The target was the dinitrogenase iron-molybdenum cofactor biosynthesis domain-containing protein from Desulfofervidus auxilii.

Target sequence: MVYYKKTIVGIPVFGNRVAPRFDCALKMLILEVENGKLLRQKEITLSWQNPLSIINQIRSMAVDVLICGAIPCFWMRVLTWHGIKIISWVSGEWQEVLNLFLKGKLVNGWPWHCQHRRRKRWGYKFN

Starting minibinder sequence: DEEDYFEEYREEYSPEEFKKQRKKHKNSPKSQIKMFKEIVKEAKKKGISAEELKELKEDFLEMYKGDEGYEEFEEELKEFVEELMENEQ

This is the structural model for those sequences.
Amino acid sequence: MVYYKKTIVGIPVFGNRVAPRFDCALKMLILEVENGKLLRQKEITLSWQNPLSIINQIRSMAVDVLICGAIPCFWMRVLTWHGIKIISWVSGEWQEVLNLFLKGKLVNGWPWHCQHRRRKRWGYKFN
Amino acid sequence: DEEDYFEEYREEYSPEEFKKQRKKHKNSPKSQIKMFKEIVKEAKKKGISAEELKELKEDFLEMYKGDEGYEEFEEELKEFVEELMENEQ
């Protein structure tokens, strides 16, 4: 885990909790962490009216890691193209989730990283 | 599936509240097609392959499967992708 370097973590939120769906979140926390500690915190409002605005907003904040709930595979693919690491299917209060991340204990909540069926063209056979 | 995931969220929000959260965004088929086309244009700058483009289209369509008007939406994206792949000359 790379918590010694300054890392920008993005967490889409609903109230005080990780938003259950990335593409339904209206707010995102931008969290600067270094040496296992939270240094700065700000909140941005996500603008879904212009789809490229979401990508540009996240990139302009220099997000390195996105911690989110469910995320459509379209969005995971697009964000990954921009070098953003994604930890998905996460639930809970964002502070608790951030603590797990800083300890290197935060993992994806489901094996299927994103909401997507097409990766399993042969998977039905592995019953 | 998604239902299993959202059962863990049952304490945190209702299904009705979850549906309400999606409603503030203007999600007309035309605006969603525009989103896809703009993202594809950026992906072409990064050298997207024809196979990646097809996968991107399918991932995008999966988000709207079952919505009213899905069939027309799918047809327009199919035509767009075919045009891009055939008119690269």
């Amino acid at each position: 885990m790379v918590y010694y370097k300054k890392t920008i973590v993005g967490i889409p939120v609903f109230g005080n909790r990780v938003a259950p769906r990335f593409d339904c979140a209206l707010k995102m926390l931008i969290l600067e962490v270094e040496n296992g500690k939270l240094l700065r915190q700000k909140e941005i409002t996500l603008s879904w009216q212009n789809p490229l605005s979401i990508i540009n907003q996240i990139r302009s904040m220099a997000v390195d890691v996105l911690i989110c709930g469910a995320i459509p595979c379209f969005w995971m693919r697009v964000l990954t193209w921009h070098g953003i690491k994604i930890i998905s299917w996460v639930s809970g209060e964002w502070q608790e989730v951030l603590n797990l991340f800083l300890k290197g204990k935060l993992v994806n909540g489901w094996p299927w990283h994103c909401q997507h069926r097409r990766r399993k063209r042969w998977g039905y056979k592995f019953n | 599936d998604e239902e299993d995931y959202f059962e863990e969220y049952r304490e945190e929000y209702s299904p009705e509240e979850f549906k309400k959260q999606r409603k503030k965004h203007k999600n007309s088929p035309k605006s969603q097609i525009k989103m896809f086309k703009e993202i594809v244009k950026e992906a072409k700058k990064k050298g997207i392959s024809a196979e990646e483009l097809k996968e991107l289209k399918e991932d995008f369509l999966e988000m709207y499967k079952g919505d009213e008007g899905y069939e027309e939406f799918e047809e327009e994206l199919k035509e767009f992708v075919e045009e891009l792949m055939e008119n690269e000359q």

All structures and outcomes described here were predicted by a model, and none was measured in an experiment.

## Step 1: Positions 59 and 60

Helix 4 of the binder received D to T at position 59 and F to V at position 60. Both original residues lay against target F74, and D59 also touched target C73 and formed a salt bridge with R77. By the model, binding became far less likely, so the starting sequence remained the working design. No reliable placement emerged. Lost charge pairing, lost aromatic packing or the poor helix propensity of beta-branched residues could each have contributed.

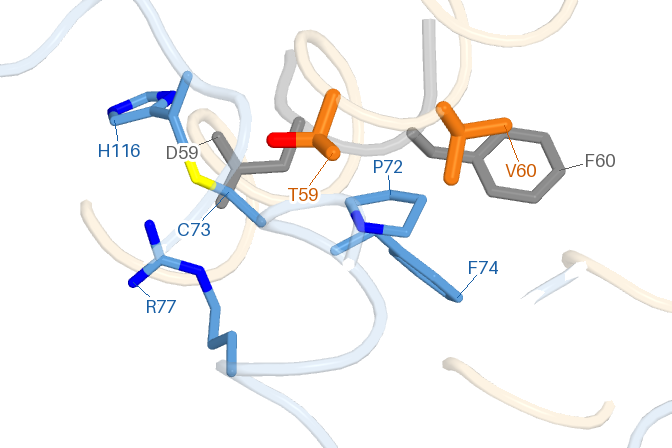
D to T at position 59 and F to V at position 60, overlaid on the earlier pose, with old side chains gray, new ones orange and target C73, F74 and R77 blue. These views use one predicted model apiece and draw its polar contacts as dashes; the text follows the consensus of the predictions, so the two can differ.

## Step 2: Positions 4 and 42

D to F at position 4 accompanied E to H at position 42. Binder D4 had no steady partner, whereas E42 paired with target R59 and hydrogen-bonded to H82. The model found this variant less likely to bind, and it was dropped. F4 reached target W110, while H42 kept only the hydrogen bond. Neither mutation could be blamed individually.

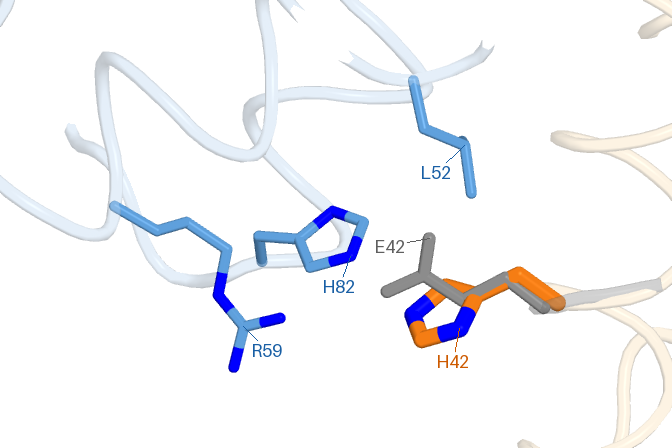
E to H at position 42, near target L52, R59 and H82.

## Step 3: Position 55

E to D at position 55 shortened a side chain that formed a salt bridge with target R77. The predicted likelihood of binding hardly moved, and the working design stood. Binder D55 still touched that arginine without the bridge, which suggested that this charge pair was dispensable.

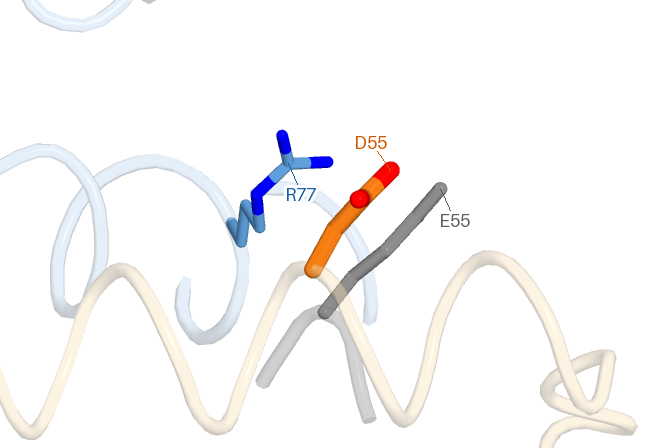
E to D at position 55, beside target R77.

## Step 4: Positions 4 and 58

D to E at position 4 and E to D at position 58 altered residues without steady target contacts. Binding was about as likely as before in the model, and neither was kept. The new residues also lacked partners, so preserving charge away from the interface apparently changed little.

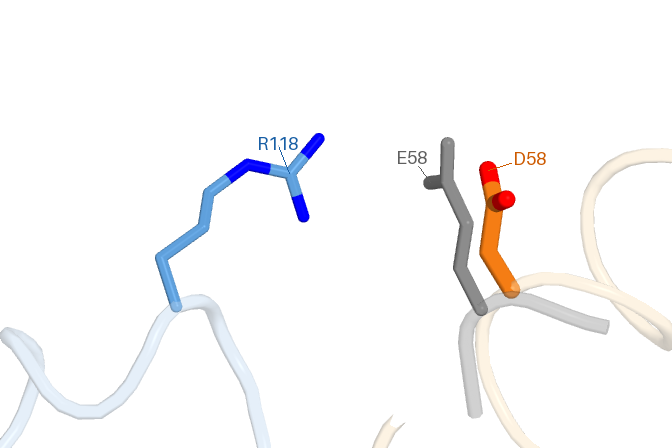
E to D at position 58, with target R118.

## Step 5: Position 48

I to L at position 48 changed a loop residue resting on target W81. The model judged binding about equally likely, and isoleucine stayed. Leucine covered the same ring, suggesting that either aliphatic shape served. Elsewhere, binder E42 lost its salt bridge to target R59 without evident cost.

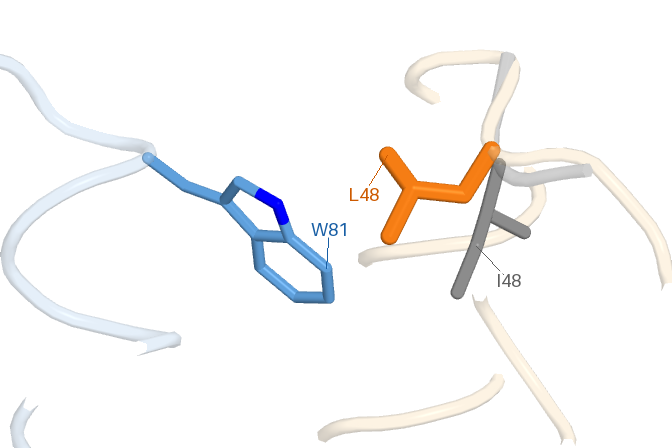
I to L at position 48, beside target W81.

## Step 6: Positions 5 and 46

Y to K at position 5 came with K to E at position 46. Binder Y5 nestled against target P20, G69 and W89 and hydrogen-bonded to the backbone of P20 and V90; binder K46 hydrogen-bonded to target H82. The pair made binding less likely, by the model, and was discarded. The binder shifted, K5 found no steady partner and E46 only grazed target W81. Losing tyrosine's ring and hydroxyl was a plausible cause, although its effect was not isolated.

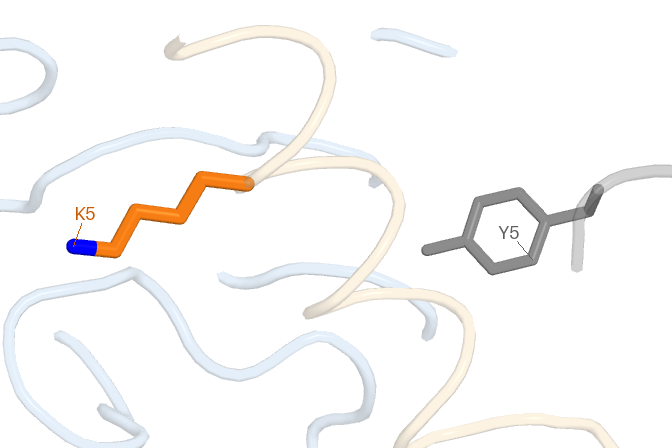
Y to K at position 5, with the old binder overlaid on the new pose.

## Step 7: Positions 56 and 59

The mutations were L to I at position 56 and D to N at position 59. L56 contacted target F74, R77 and W81, while D59 met target C73 and F74 and paired with R77. The predicted chance of binding fell sharply, and both were rejected. The model could not place the variant reliably. Branching near the helix backbone, loss of the negative charge or both may have disrupted this patch.

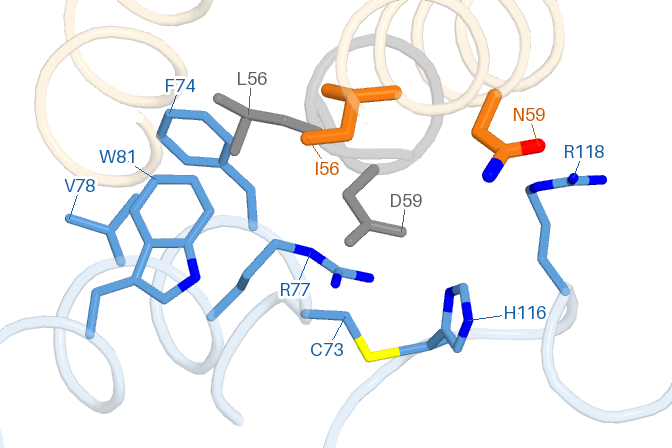
L to I at position 56 and D to N at position 59, overlaid on the earlier pose near target F74, R77 and W81.

## Step 8: Positions 39 and 55

I to V at position 39 was combined with E to D at position 55. Binder I39 touched target I55, F74 and V78, and binder E55 paired with target R77. This variant was more likely to bind, by the model, and became the working design.

V39 retained only target F74, D55 paired with target R118, and binder M35 gained contacts with target L52 and F74. Because D55 alone had been neutral, the gain probably required valine, by itself or in combination. The smaller side chain may have let helix 3 settle differently.

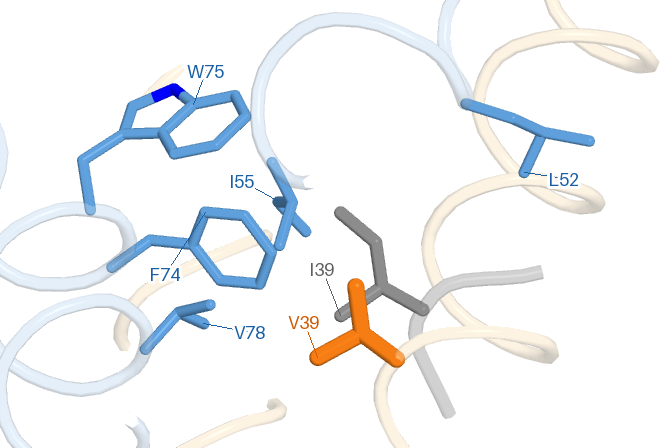
I to V at position 39, among target L52, I55, F74 and V78.

## Step 9: Position 62

E to R at position 62 reversed a charge that now paired with target R117. Binding became less likely in the model, so glutamate stayed. The new arginine merely brushed target C73 and H116, and binder D59 also lost a bridge to target R117. This basic region probably preferred an acidic neighbor.

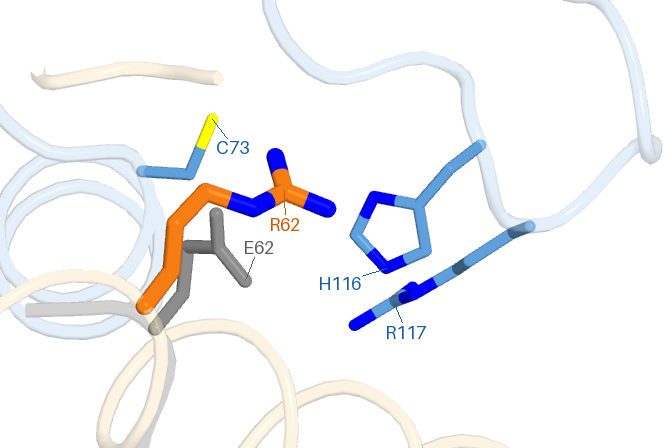
E to R at position 62, near target C73, H116 and R117.

## Step 10: Position 56

L to F at position 56 enlarged the residue lying among target F74, R77 and W81. The model rated the variant far less likely to bind, and leucine was retained. Phenylalanine touched target R77, V78 and W81 but lost F74. The site apparently demanded a particular shape as well as hydrophobicity.

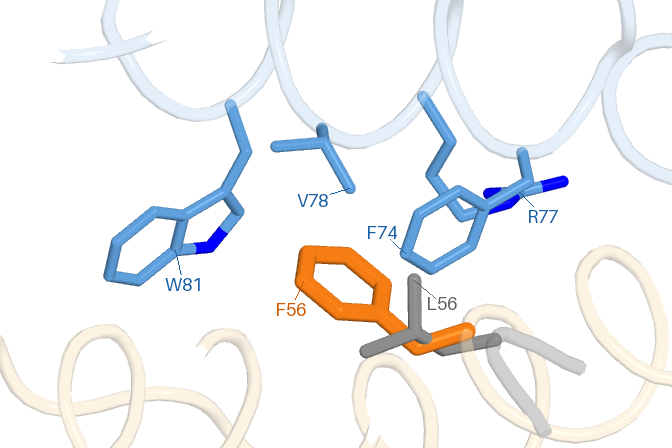
L to F at position 56, among target F74, R77, V78 and W81.

## Step 11: Position 36

F to M at position 36 replaced a ring that only skimmed target F74. A large drop in the predicted likelihood of binding ruled the mutation out. Methionine made similarly slight contact, and binder M35 lost target L52. These contacts did not explain so large an effect; F36 may have supported the binder's own fold.

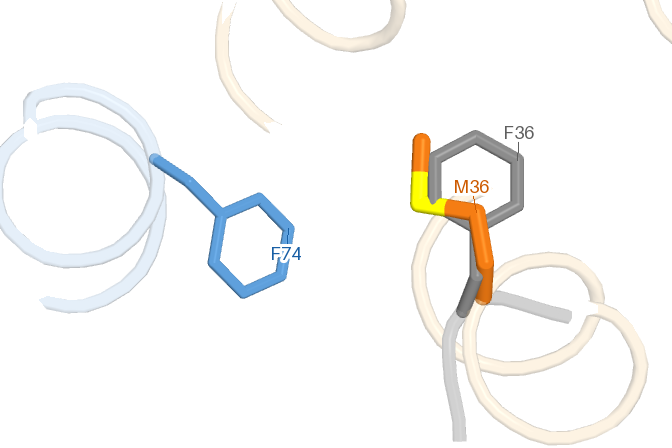
F to M at position 36, near target F74.

## Step 12: Positions 46 and 60

K to Y at position 46 joined F to M at position 60. K46 hydrogen-bonded to target H82, and F60 leaned on target F74. By the model, the result was far less likely to bind, and it was set aside. No dependable pose emerged. As in step 1, loss of the F60 ring was a possible cause, but a second mutation clouded the inference.

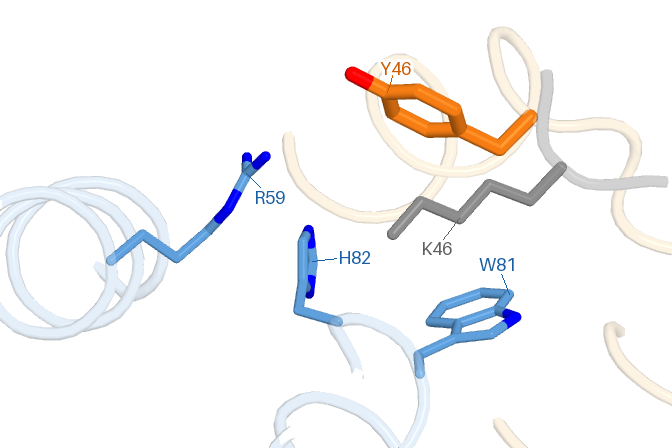
K to Y at position 46, with target R59, W81 and H82.

## Step 13: Position 42

E to R at position 42 reversed the charge of the residue paired with target R59. The modelled chance of binding was essentially unchanged, and the working design stood. Like charges now sat close together, while binder K46 gained contact with target W81 and binder L56 lost it. The original salt bridge seemed to contribute little.

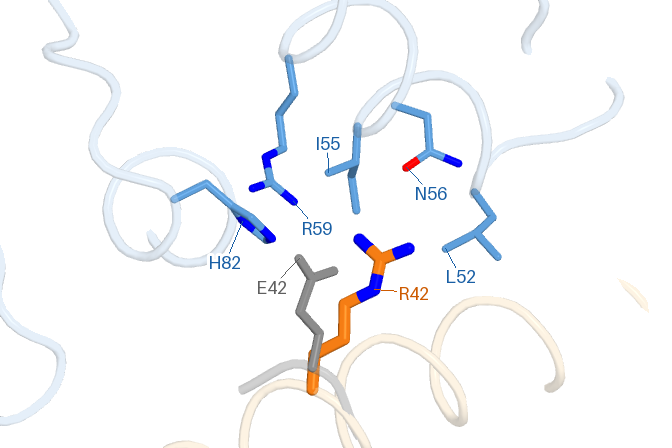
E to R at position 42, near target L52, R59 and H82.

## Step 14: Position 35

M to F at position 35 altered the residue facing target P51, L52, F74 and W75. The model found binding more likely, and F35 entered the working design. The ring preserved those contacts and added target I55. A broader, more rigid side chain probably filled this hydrophobic patch more completely.

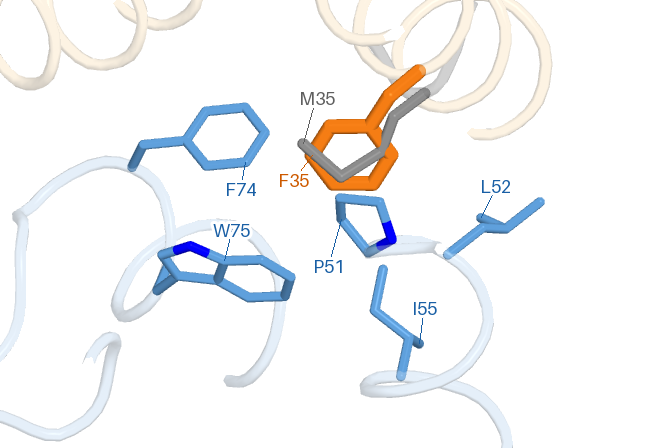
M to F at position 35, among target P51, L52, I55, F74 and W75.

## Step 15: Positions 9 and 39

Y to K at position 9 accompanied V to M at position 39. Y9 contacted target R17, P20 and S91 and hydrogen-bonded to the V18 backbone; binder V39 touched target F74. The variant was predicted to be less likely to bind and was dropped. In a shifted pose, K9 met target W89, M39 spread across target L52, I55, F74 and V78, and binder Y5 lost its hold on target P20. Disruption along helix 1 may have outweighed the added packing, or methionine may itself have been too bulky.

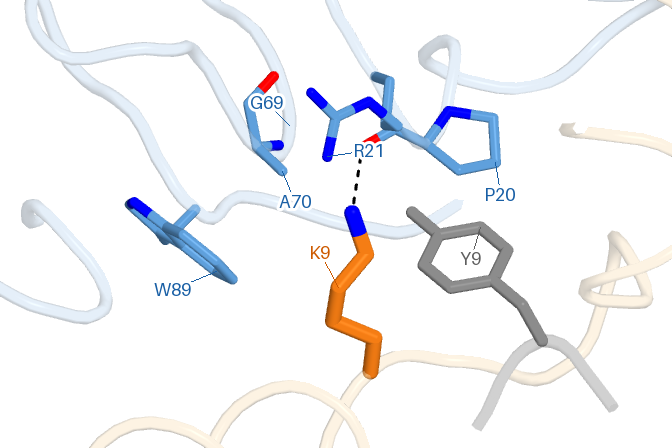
Y to K at position 9, with the old binder overlaid on the new pose near target P20, R21 and W89.

## Step 16: Position 58

E to L at position 58 removed an acid in glancing contact with target R117. Binding was about as likely as before, by the model, and glutamate remained. Leucine found no steady partner, consistent with a peripheral position.

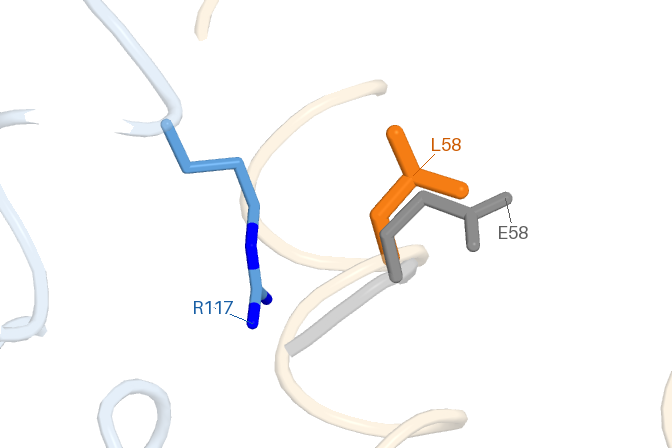
E to L at position 58, near target R117.

## Step 17: Position 25

H to N at position 25 replaced a ring lying against target L26 and W48. The model saw little difference in the likelihood of binding, so histidine stayed. Asparagine kept target W48 and hydrogen-bonded to the backbone of D23, while the backbone of binder K24 bonded to target Q49. New polar contacts may have balanced lost packing.

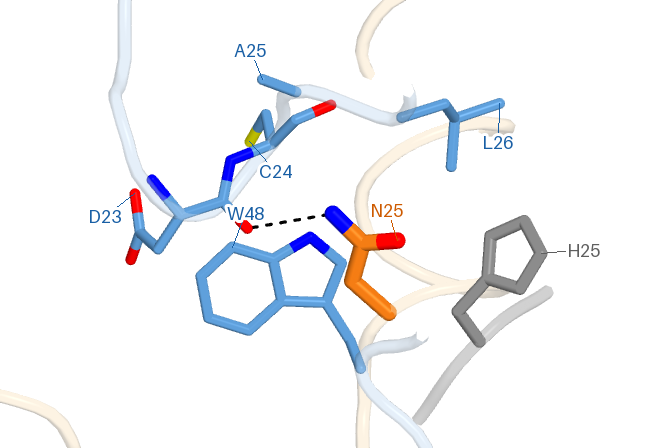
H to N at position 25, near target D23, L26 and W48.

## Step 18: Positions 8 and 59

E to W at position 8 came with D to V at position 59. E8 paired with target R17 and hydrogen-bonded to S91; binder D59 touched target C73 and F74 and paired with R77. The predicted chance of binding declined, and neither mutation was kept. W8 rested on target S91 and V59 on target C73 and F74, but the salt bridges vanished and the pose shifted. Either lost acid could have mattered, as could tryptophan's bulk.

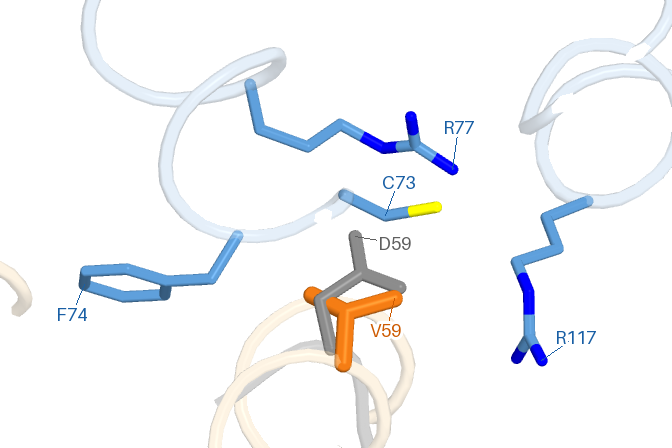
D to V at position 59, near target C73, F74 and R77.

## Step 19: Positions 8 and 27

E to Q at position 8 was paired with N to T at position 27. E8 engaged target R17 and S91, while N27 touched target Q49 and hydrogen-bonded to the W48 backbone. The model left the likelihood of binding roughly level, and the working design was unchanged. Q8 kept its hydrogen bond to target S91, and T27 kept only target Q49. The charge at position 8 thus appeared dispensable, pointing to V59 or tryptophan's bulk in step 18.

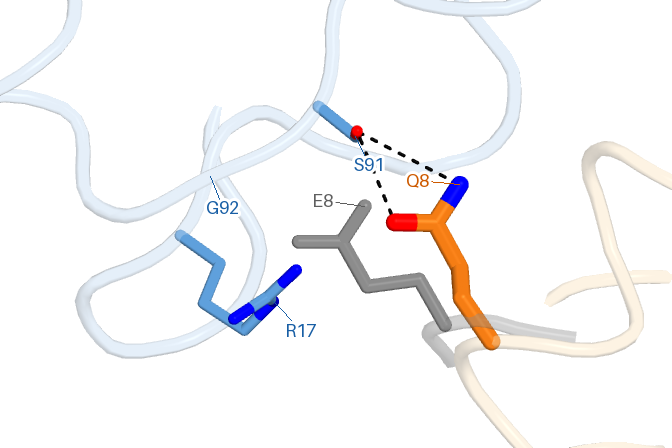
E to Q at position 8, near target R17, S91 and G92.

## What the predictions favored

The best design arose in step 14 and carried M to F at position 35, I to V at position 39 and E to D at position 55. By the model, it was far more likely to bind than the starting design.

Final sequence: DEEDYFEEYREEYSPEEFKKQRKKHKNSPKSQIKFFKEVVKEAKKKGISAEELKDLKEDFLEMYKGDEGYEEFEEELKEFVEELMENEQ

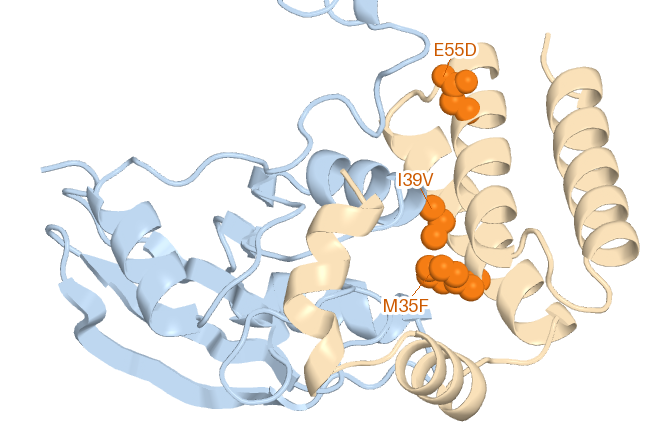
The final complex, with the target pale blue, the binder pale orange and the mutated side chains as orange spheres.

The predictions favored closely fitted hydrophobic residues around target F74: an aromatic ring at binder position 35, a small aliphatic group at 39 and leucine at 56, with F36 retained nearby. Paired mutations suggested, less directly, keeping F60, an aspartate at 59 facing target R77, and tyrosines at 5 and 9 to cover target P20 and hydrogen-bond to nearby backbone. Glutamate was preferred over arginine at 62.

Binder positions 25, 42, 48 and 58 each tolerated a substitution. The changes to avoid were an aromatic ring at 56, methionine at 36, a positive charge at 62 and, probably, loss of the helix 1 tyrosines, D59 or F60.